# Side-chain changes in a minibinder against an Aha1-like domain

The target was the Activator of Hsp90 ATPase homologue 1/2-like C-terminal domain-containing protein from Ruaniaceae.

Target sequence: MSIDHAVADLDAGTITRTIRIEAPIRTVWTALTSAEHIATWWGHPSEFPDGWRAGSLGHFVWEDHTFPVRIDELEPQSAFALTWGDLDTTALEQSAAATQVRFTLAADGDTTTVTVLETGFDRLDAAARRAAMDENTGGWNTVLDALRDYTAGRATPADLQAVR

Starting binder sequence: MEPPNYKFIFFLKQAIKYQRRRYERRKDDGDDDDVEEDLIILNALVSEYEEVRERIRERRERR

The two are predicted to dock like this:
């Protein structure tokens, strides 16, 4: 079976992690694709003025700062991807260190396997790439553990309890 | 050269949240040796978060 911690490939500029969650795919999907749930397990409130759909532009919010975001893919109970950019840049094109995050889901009986893949670090020079990837590798260990804890044992999306 | 994106601030925030819960749970359970180590880790994470927060504040004020 896959390793349970995040794995970085510095040459390819990728970070991946696969976890198994003791919850049905419909619950995990809702937790991944709802702004209030994401704010709980991933930790970033978000604003998408044009709504949640592929191609939508928005931003993640931290205090009075923003990070530009684009939803790249939203395939129900299958794949969710977004590109997120640099602190206080107005557009992703201005973000020197923008990366894509892609979540994929697979049902395994009454459980769900979630794989995260973050890509795009290879555009950074070697020192910046290593620094960013070291931090985000640790980060995916933290927040996917939080996602698993948040969703485990929740038989339906209504059982999810976002914390403000 | 410092990383320009600061996206890891979200990860630090969540790391603190999770570590605080671990510390509180073990404190309530009375596992003294683990509790001291948990608190050391928690304090280090909080210190790192506040240093990053200050760097972001200073960056904004200088731009």
């Amino acid at each position: 079976m896959s390793i349970d911690h995040a794995v970085a490939d510095l040459d390819a500029g990728t970070i991946t992690r696969t976890i198994r969650i003791e919850a049905p795919i419909r619950t995990v999907w809702t937790a991944l694709t709802s702004a209030e749930h994401i704010a709980t397990w991933w930790g970033h409130p978000s604003e998408f003025p044009d709504g949640w759909r592929a191609g939508s532009l928005g931003h993640f919010v931290w205090e009075d700062h923003t990070f530009p975001v684009r939803i790249d893919e939203l395939e129900p109970q299958s794949a969710f991807a977004l590109t997120w950019g640099d602190l206080d840049t107005t557009a992703l094109e201005q973000s020197a260190a923008a990366t894509q995050v892609r979540f994929t889901l697979a049902a395994d009986g009454d459980t769900t396997t979630v794989t995260v893949l973050e890509t795009g670090f290879d555009r950074l020079d070697a020192a910046a790439r290593r620094a960013a990837m070291d931090e985000n590798t640790g980060g995916w260990n933290t927040v996917l553990d939080a996602l698993r804890d948040y969703t485990a044992g929740r038989a339906t999306p209504a059982d999810l309890q976002a914390v403000r | 050269m410092e990383p320009p994106n600061y996206k890891f601030i979200f990860f630090l925030k969540q790391a603190i949240k999770y570590q605080r819960r671990r510390y509180e749970r073990r404190k309530d359970d009375g596992d003294d040796d683990d509790v001291e180590e948990d608190l050391i880790i928690l304090n280090a994470l909080v210190s790192e978060y506040e240093e990053v927060r200050e760097r972001i504040r200073e960056r904004r004020e200088r731009r």

All structures and binding outcomes described here were computed predictions, not measurements.

## 1. I9Y/F11Y

I9Y/F11Y in the binder was expected to lower affinity greatly, and the starting design remained the parent. In its first helix, I9 had rested against target W62, and F11 among target W84, N136, G139, W140 and V143. The variant could not be placed reliably, so any explanation is tentative, but F11's largely nonpolar pocket may have had no room for a hydroxyl.

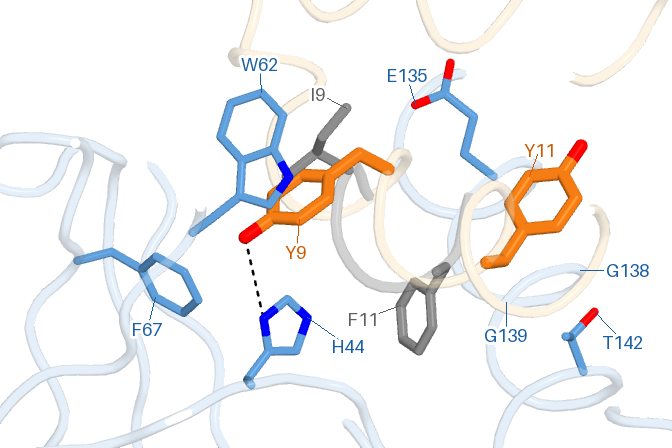
F11Y and I9Y near target W62, F67, G139 and T142, with old side chains gray, new ones orange and target residues blue. The close-ups each come from a single predicted structure, whose polar contacts are dashed; the description keeps to bonds found in a majority of the models.

## 2. F8L/F11I/Y18R

After F8L/F11I/Y18R, the binder was predicted to bind far more loosely, again without a dependable binding mode. Binder F8 had touched target E135, while Y18 had no stable partner. A short, branched isoleucine may have filled F11's pocket poorly, though the changes were not tested separately.

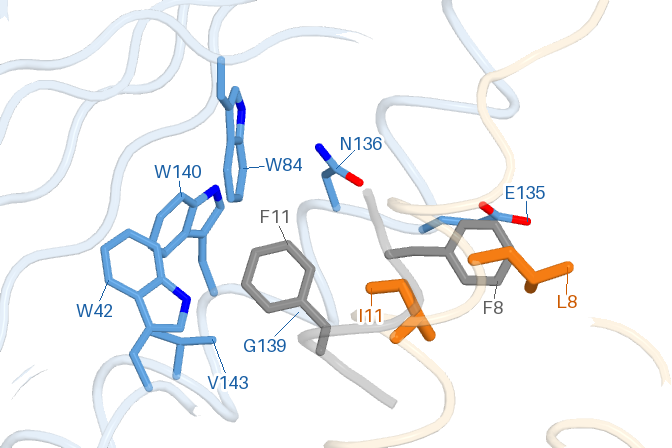
F11I and F8L near target W84, E135, W140 and V143.

## 3. N5L/K13T/Q14Y

The N5L/K13T/Q14Y variant was predicted to bind much worse. Binder residue 5 lost its backbone hydrogen bond to target L87, and residue 13 its bond to the target G43 backbone. Binder Y14 still bonded to the backbone at target T40 but gave up glutamine's contact with V143. These losses may have added up.

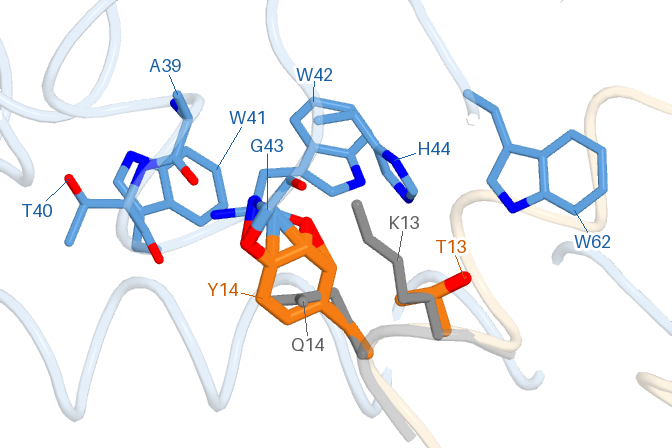
Q14Y and K13T near target T40, W41, W42, G43 and H44.

## 4. F10M/K17R

The F10M/K17R mutant looked about even in the prediction and was not adopted. Binder M10 kept the contacts with target H44, W62 and F67 but lost F60, V61 and W84, suggesting that a ring was dispensable here. Binder R17 preserved lysine's hydrogen bond to the target T40 backbone. Binder N5 shifted from around target L87 to bond with E135 and N136.

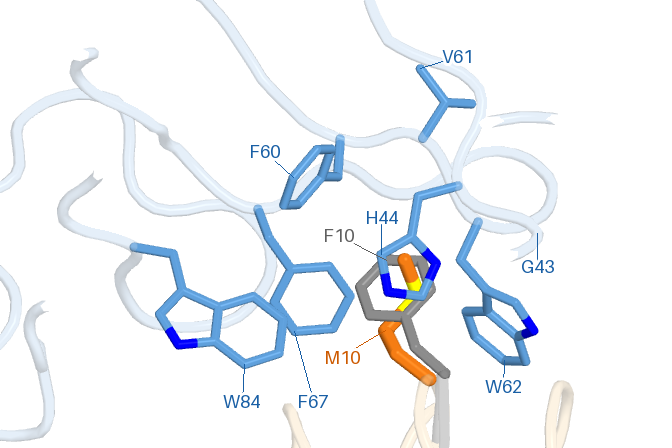
F10M near target H44, F60, W62, F67 and W84.

## 5. F8Y/Q14L

With F8Y/Q14L in place, the binder was predicted to bind better, and this design became the parent. Binder Q14 had hydrogen-bonded to the backbone of target T40 and W41. L14 instead nestled against target W42, T142, V143 and A146, and covering this mostly nonpolar patch plausibly outweighed the lost bonds. Binder Y8 touched target E135 as phenylalanine had. N5 shifted as in design 4, where the move had accompanied no gain.

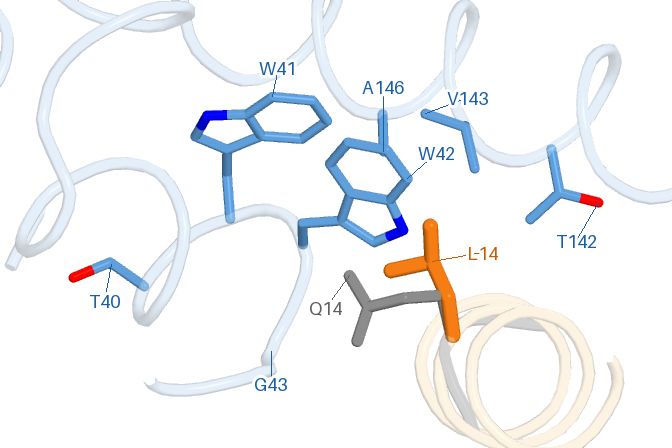
Q14L near target W42, T142, V143 and A146.

## 6. I9L/D32H

The modelled grip of the I9L/D32H variant tightened, making it the next parent. Binder L9 lay against target W62 as isoleucine had, and residue 32 made no lasting contact in either form. Binder F10 gained a backbone hydrogen bond to target W42, which F11 now also touched. Leucine favors helices more than isoleucine does and may have seated this segment better.

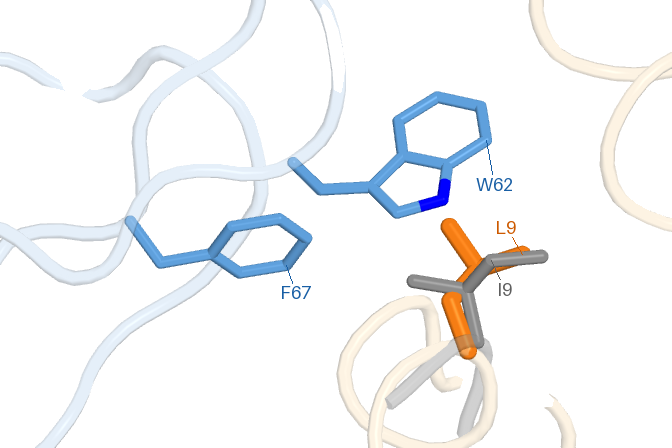
I9L near target W62 and F67.

## 7. F10H/F11E

F10H/F11E was expected to lower affinity sharply, and no convincing complex emerged. The binder's two phenylalanines had met an aromatic-rich surface that included target F60, W62, W84 and W140. Burying polar groups there, especially a charged glutamate, would probably have cost hydration with little in return.

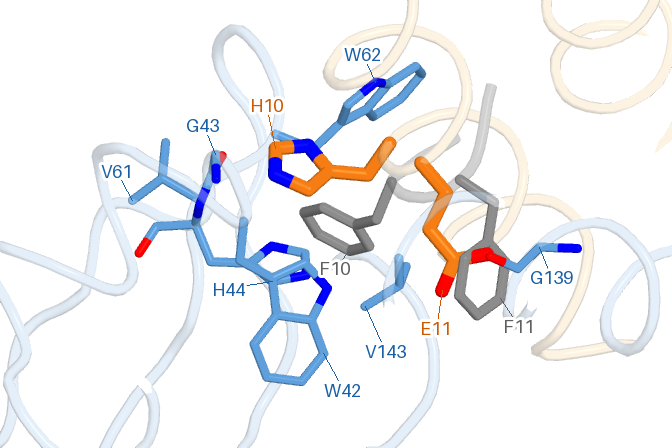
F10H and F11E near target W42, H44, W62 and V143.

## 8. F10L/R57K/R60L

After F10L/R57K/R60L, the binder was predicted to bind tighter, and all three changes were carried forward. Binder L10 retained target H44, F60, W62 and F67. On the second helix, L60 leaned on target H65, giving up arginine's salt bridge to D64 and hydrogen bond to H65. Binder K57 took over both, also pairing with target E63 and touching W62, where R57 had lacked a steady partner. Binder R63 gained bonds to the backbone of target L87 and D88, and binder P3 reached target A96. The gain could not be assigned to one change.

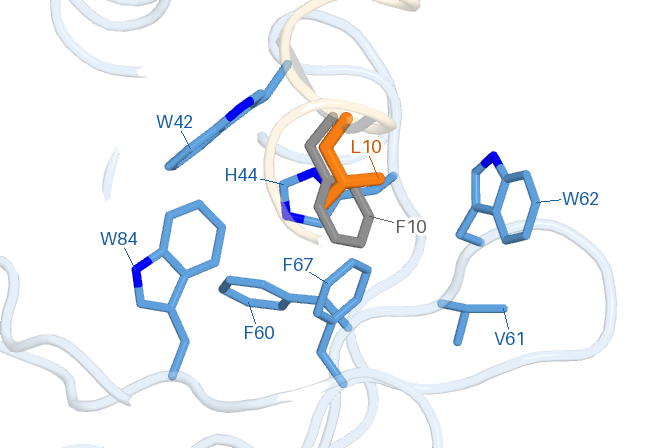
F10L near target H44, F60, W62 and F67.

## 9. K17M/E48A

The K17M/E48A variant was predicted to bind worse than the parent. Binder M17 touched target G43 but could not donate lysine's hydrogen bond to the T40 backbone, a plausible cost. Binder residue 48 had no stable contact before or after, while R63 lost its bond to target D88.

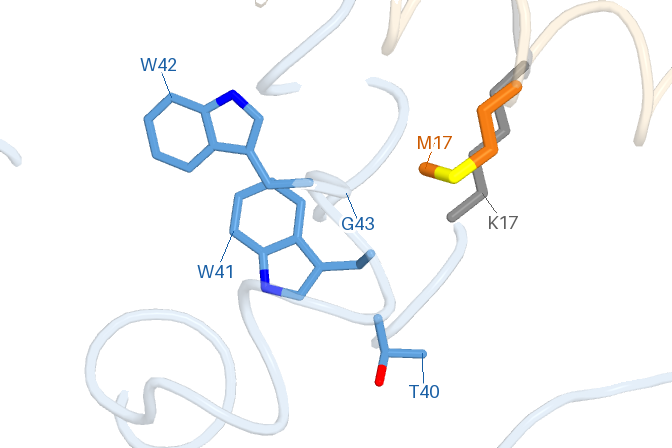
K17M near target T40 and G43.

## 10. L9I/N43R

The L9I/N43R mutant looked like a step backward in the prediction. Binder I9 touched target F67 as well as W62, and residue 43 remained without a partner. Elsewhere, binder K57 left target W62 and R63 lost its bond to target L87, although other contacts formed. The result fitted a preference for leucine at position 9, which its own contacts did not explain.

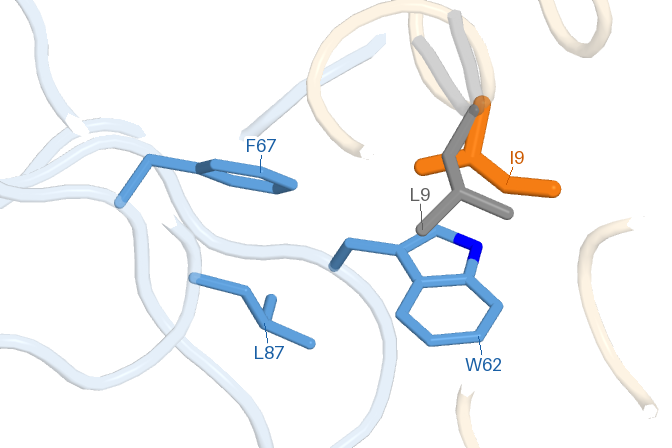
L9I near target W62, F67 and L87.

## 11. K17F/R63F

With K17F/R63F in place, predicted binding was weaker. The binder's lysine had bonded to the backbone of target T40, and its arginine to that of L87 and D88. Neither phenylalanine found a lasting contact. Backbone carbonyls call for hydrogen-bond donors, which these rings could not supply.

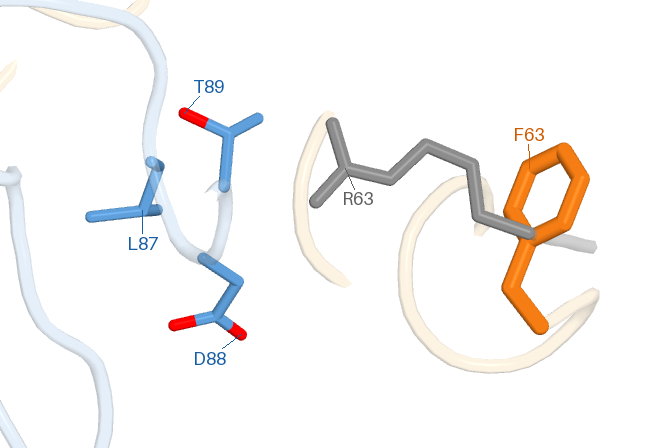
R63F near target L87, D88 and T89.

## 12. Y6N/R63Y

The computed grip of the Y6N/R63Y variant loosened. Binder N6 kept tyrosine's neighbors, target F67, D86 and L87, and added a hydrogen bond to D86. Binder Y63, however, held no steady contact. Either the smaller side chain at 6 or the loss of arginine's backbone bonds could have been responsible.

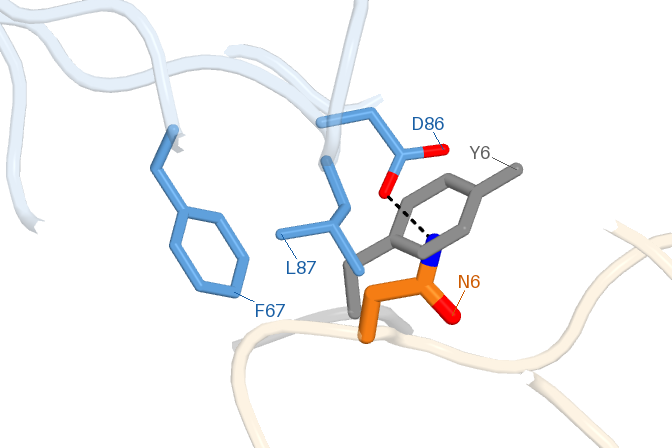
Y6N near target F67, D86 and L87.

## 13. N5M/Y6L/K57H

N5M/Y6L/K57H was expected to lower affinity substantially. Binder M5 touched target A97 and A132 but lost the hydrogen bonds to E135 and N136, and L6 no longer reached target D86. Binder H57 kept only a hydrogen bond to target E63 and contact with W62. Being mostly uncharged, histidine was probably a poor substitute for lysine beside the acidic target pair E63 and D64.

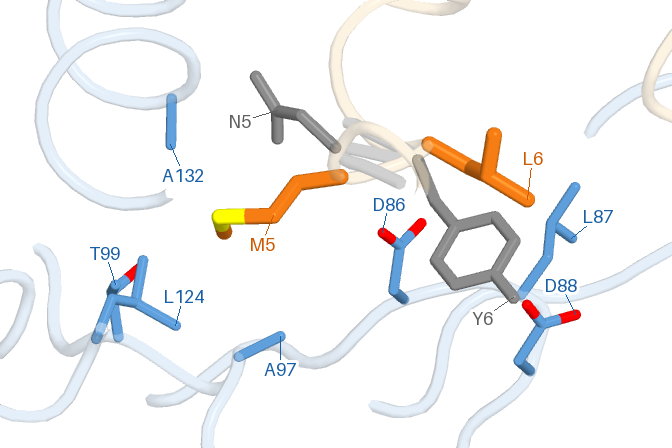
N5M and Y6L near target D86, L87, A97 and A132.

## 14. K7H/Y8P

After K7H/Y8P, the binder was predicted to bind far more loosely. Binder K7 had hydrogen-bonded to target T99 and the backbone of W84 and A97, whereas the shorter H7 bonded only to the G85 backbone. Binder P8 still touched target E135, but proline lacks a backbone NH and may have distorted the first helix.

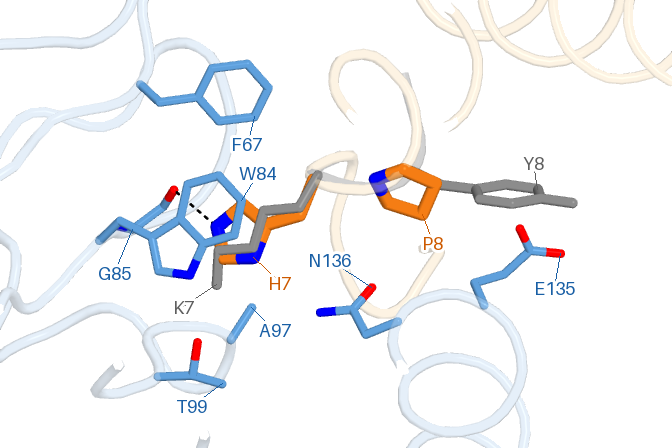
K7H and Y8P near target W84, G85, A97, T99 and E135.

## 15. L9M/L60I

The L9M/L60I variant was predicted to bind much worse. Binder M9 still met target W62, and I60 still met target H65. Binder P3 left target A96 and R63 lost its bond to target D88, but the contacts did not account for so large a drop.

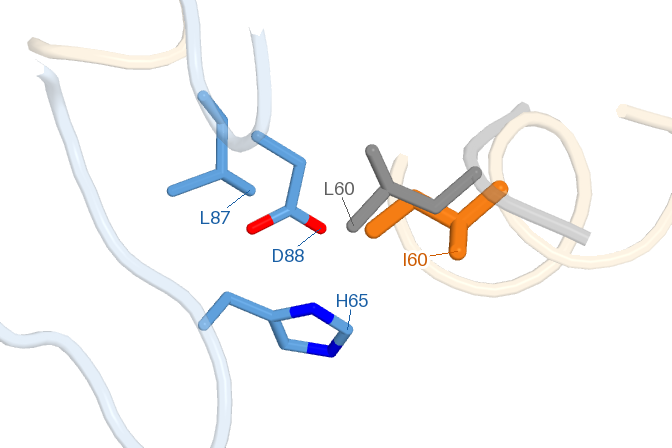
L60I near target H65, L87 and D88.

## 16. E2D/L10V

The E2D/L10V mutant looked level with the parent in the prediction and was not kept. Binder D2, like glutamate, touched target A128 and sat near the similarly charged D125. Binder V10 held target H44 and F67 but lost F60 and W62, further suggesting that this position tolerated nonpolar residues of different sizes.

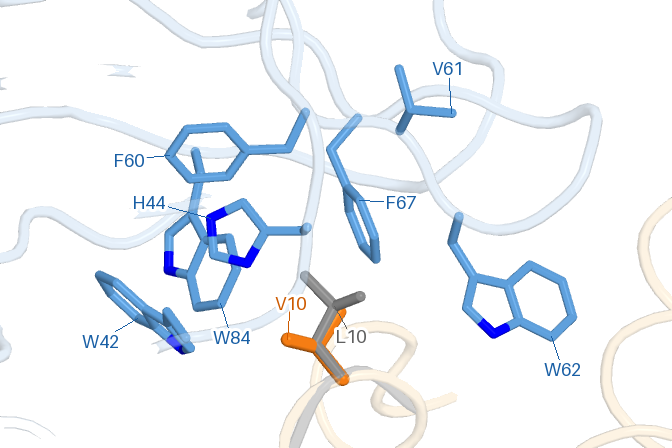
L10V near target H44, F60, W62 and F67.

## 17. E2D/K7R/F11M

With E2D/K7R/F11M in place, predicted binding was far weaker. Binder R7 kept the bond to the target W84 backbone but lost those to A97 and T99. Binder M11 reached only target G139 and V143, leaving W84, N136 and W140. Binder D2 merely grazed target A131. Since E2D had been tolerated in design 16, the losses at 7 and 11 were the likelier causes.

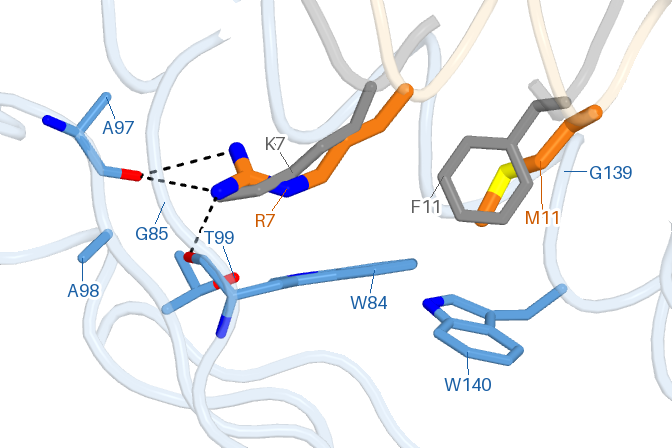
K7R and F11M near target W84, A97, T99, G139 and W140.

## 18. E2R/L9I

The modelled grip of the E2R/L9I variant loosened. Binder R2 kept the contact with target A128 and removed the like-charge pairing with D125, while I9 stayed against target W62. Binder R63 lost its bonds to target L87 and D88. As in design 10, isoleucine at 9 accompanied a decline, which may have masked any benefit from the charge reversal.

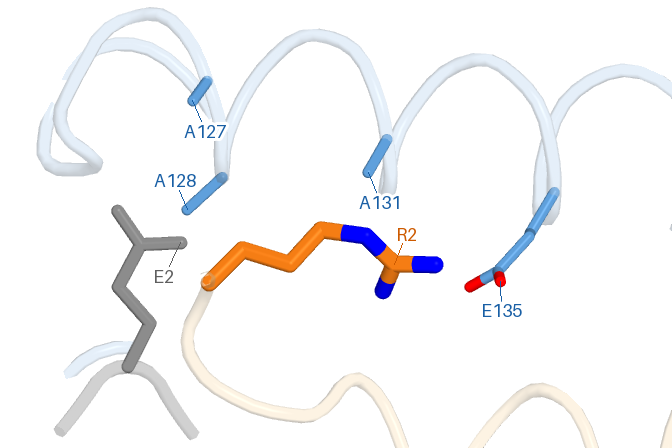
E2R near target A128, A131 and E135, with the parent laid onto the new pose.

## The final binder and what the target favored

Design 8 was the best overall and was predicted to bind far better than the start, with a confidently modelled interface. It carried F8Y/I9L/F10L/Q14L/D32H/R57K/R60L.

Final binder sequence: MEPPNYKYLLFLKLAIKYQRRRYERRKDDGDHDDVEEDLIILNALVSEYEEVRERIKERLERR

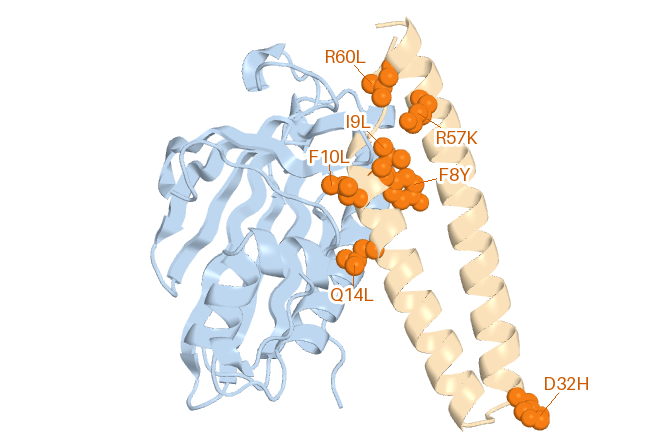
The whole final complex, with the target pale blue, the binder pale orange and side chains that differ from the start as orange spheres.

The predictions favored a nonpolar face on the binder's first helix, centered on F11 against target W84 and W140. Every design that replaced F11 fared far worse, though each carried other changes. Binder position 10 accepted several nonpolar side chains, while leucine was favored at 9, beside target W62, and at 14, against target W42 and V143. Tyrosine at binder position 6 covered target F67 and L87.

Around this face, the predictions favored hydrogen-bond donors: binder N5 for target E135 and N136, K7 for T99 and nearby backbone, lysine or arginine at 17 for T40, and R63 for L87 and D88. Binder R53 and K57 supplied positive charge to the target's acidic E63/D64 loop, with binder L60 against target H65.

Because changes always came in groups, these preferences remained inferences. The predictions argued against polar residues in the nonpolar core, proline in the first helix, and replacing the outer donors with side chains unable to make their bonds.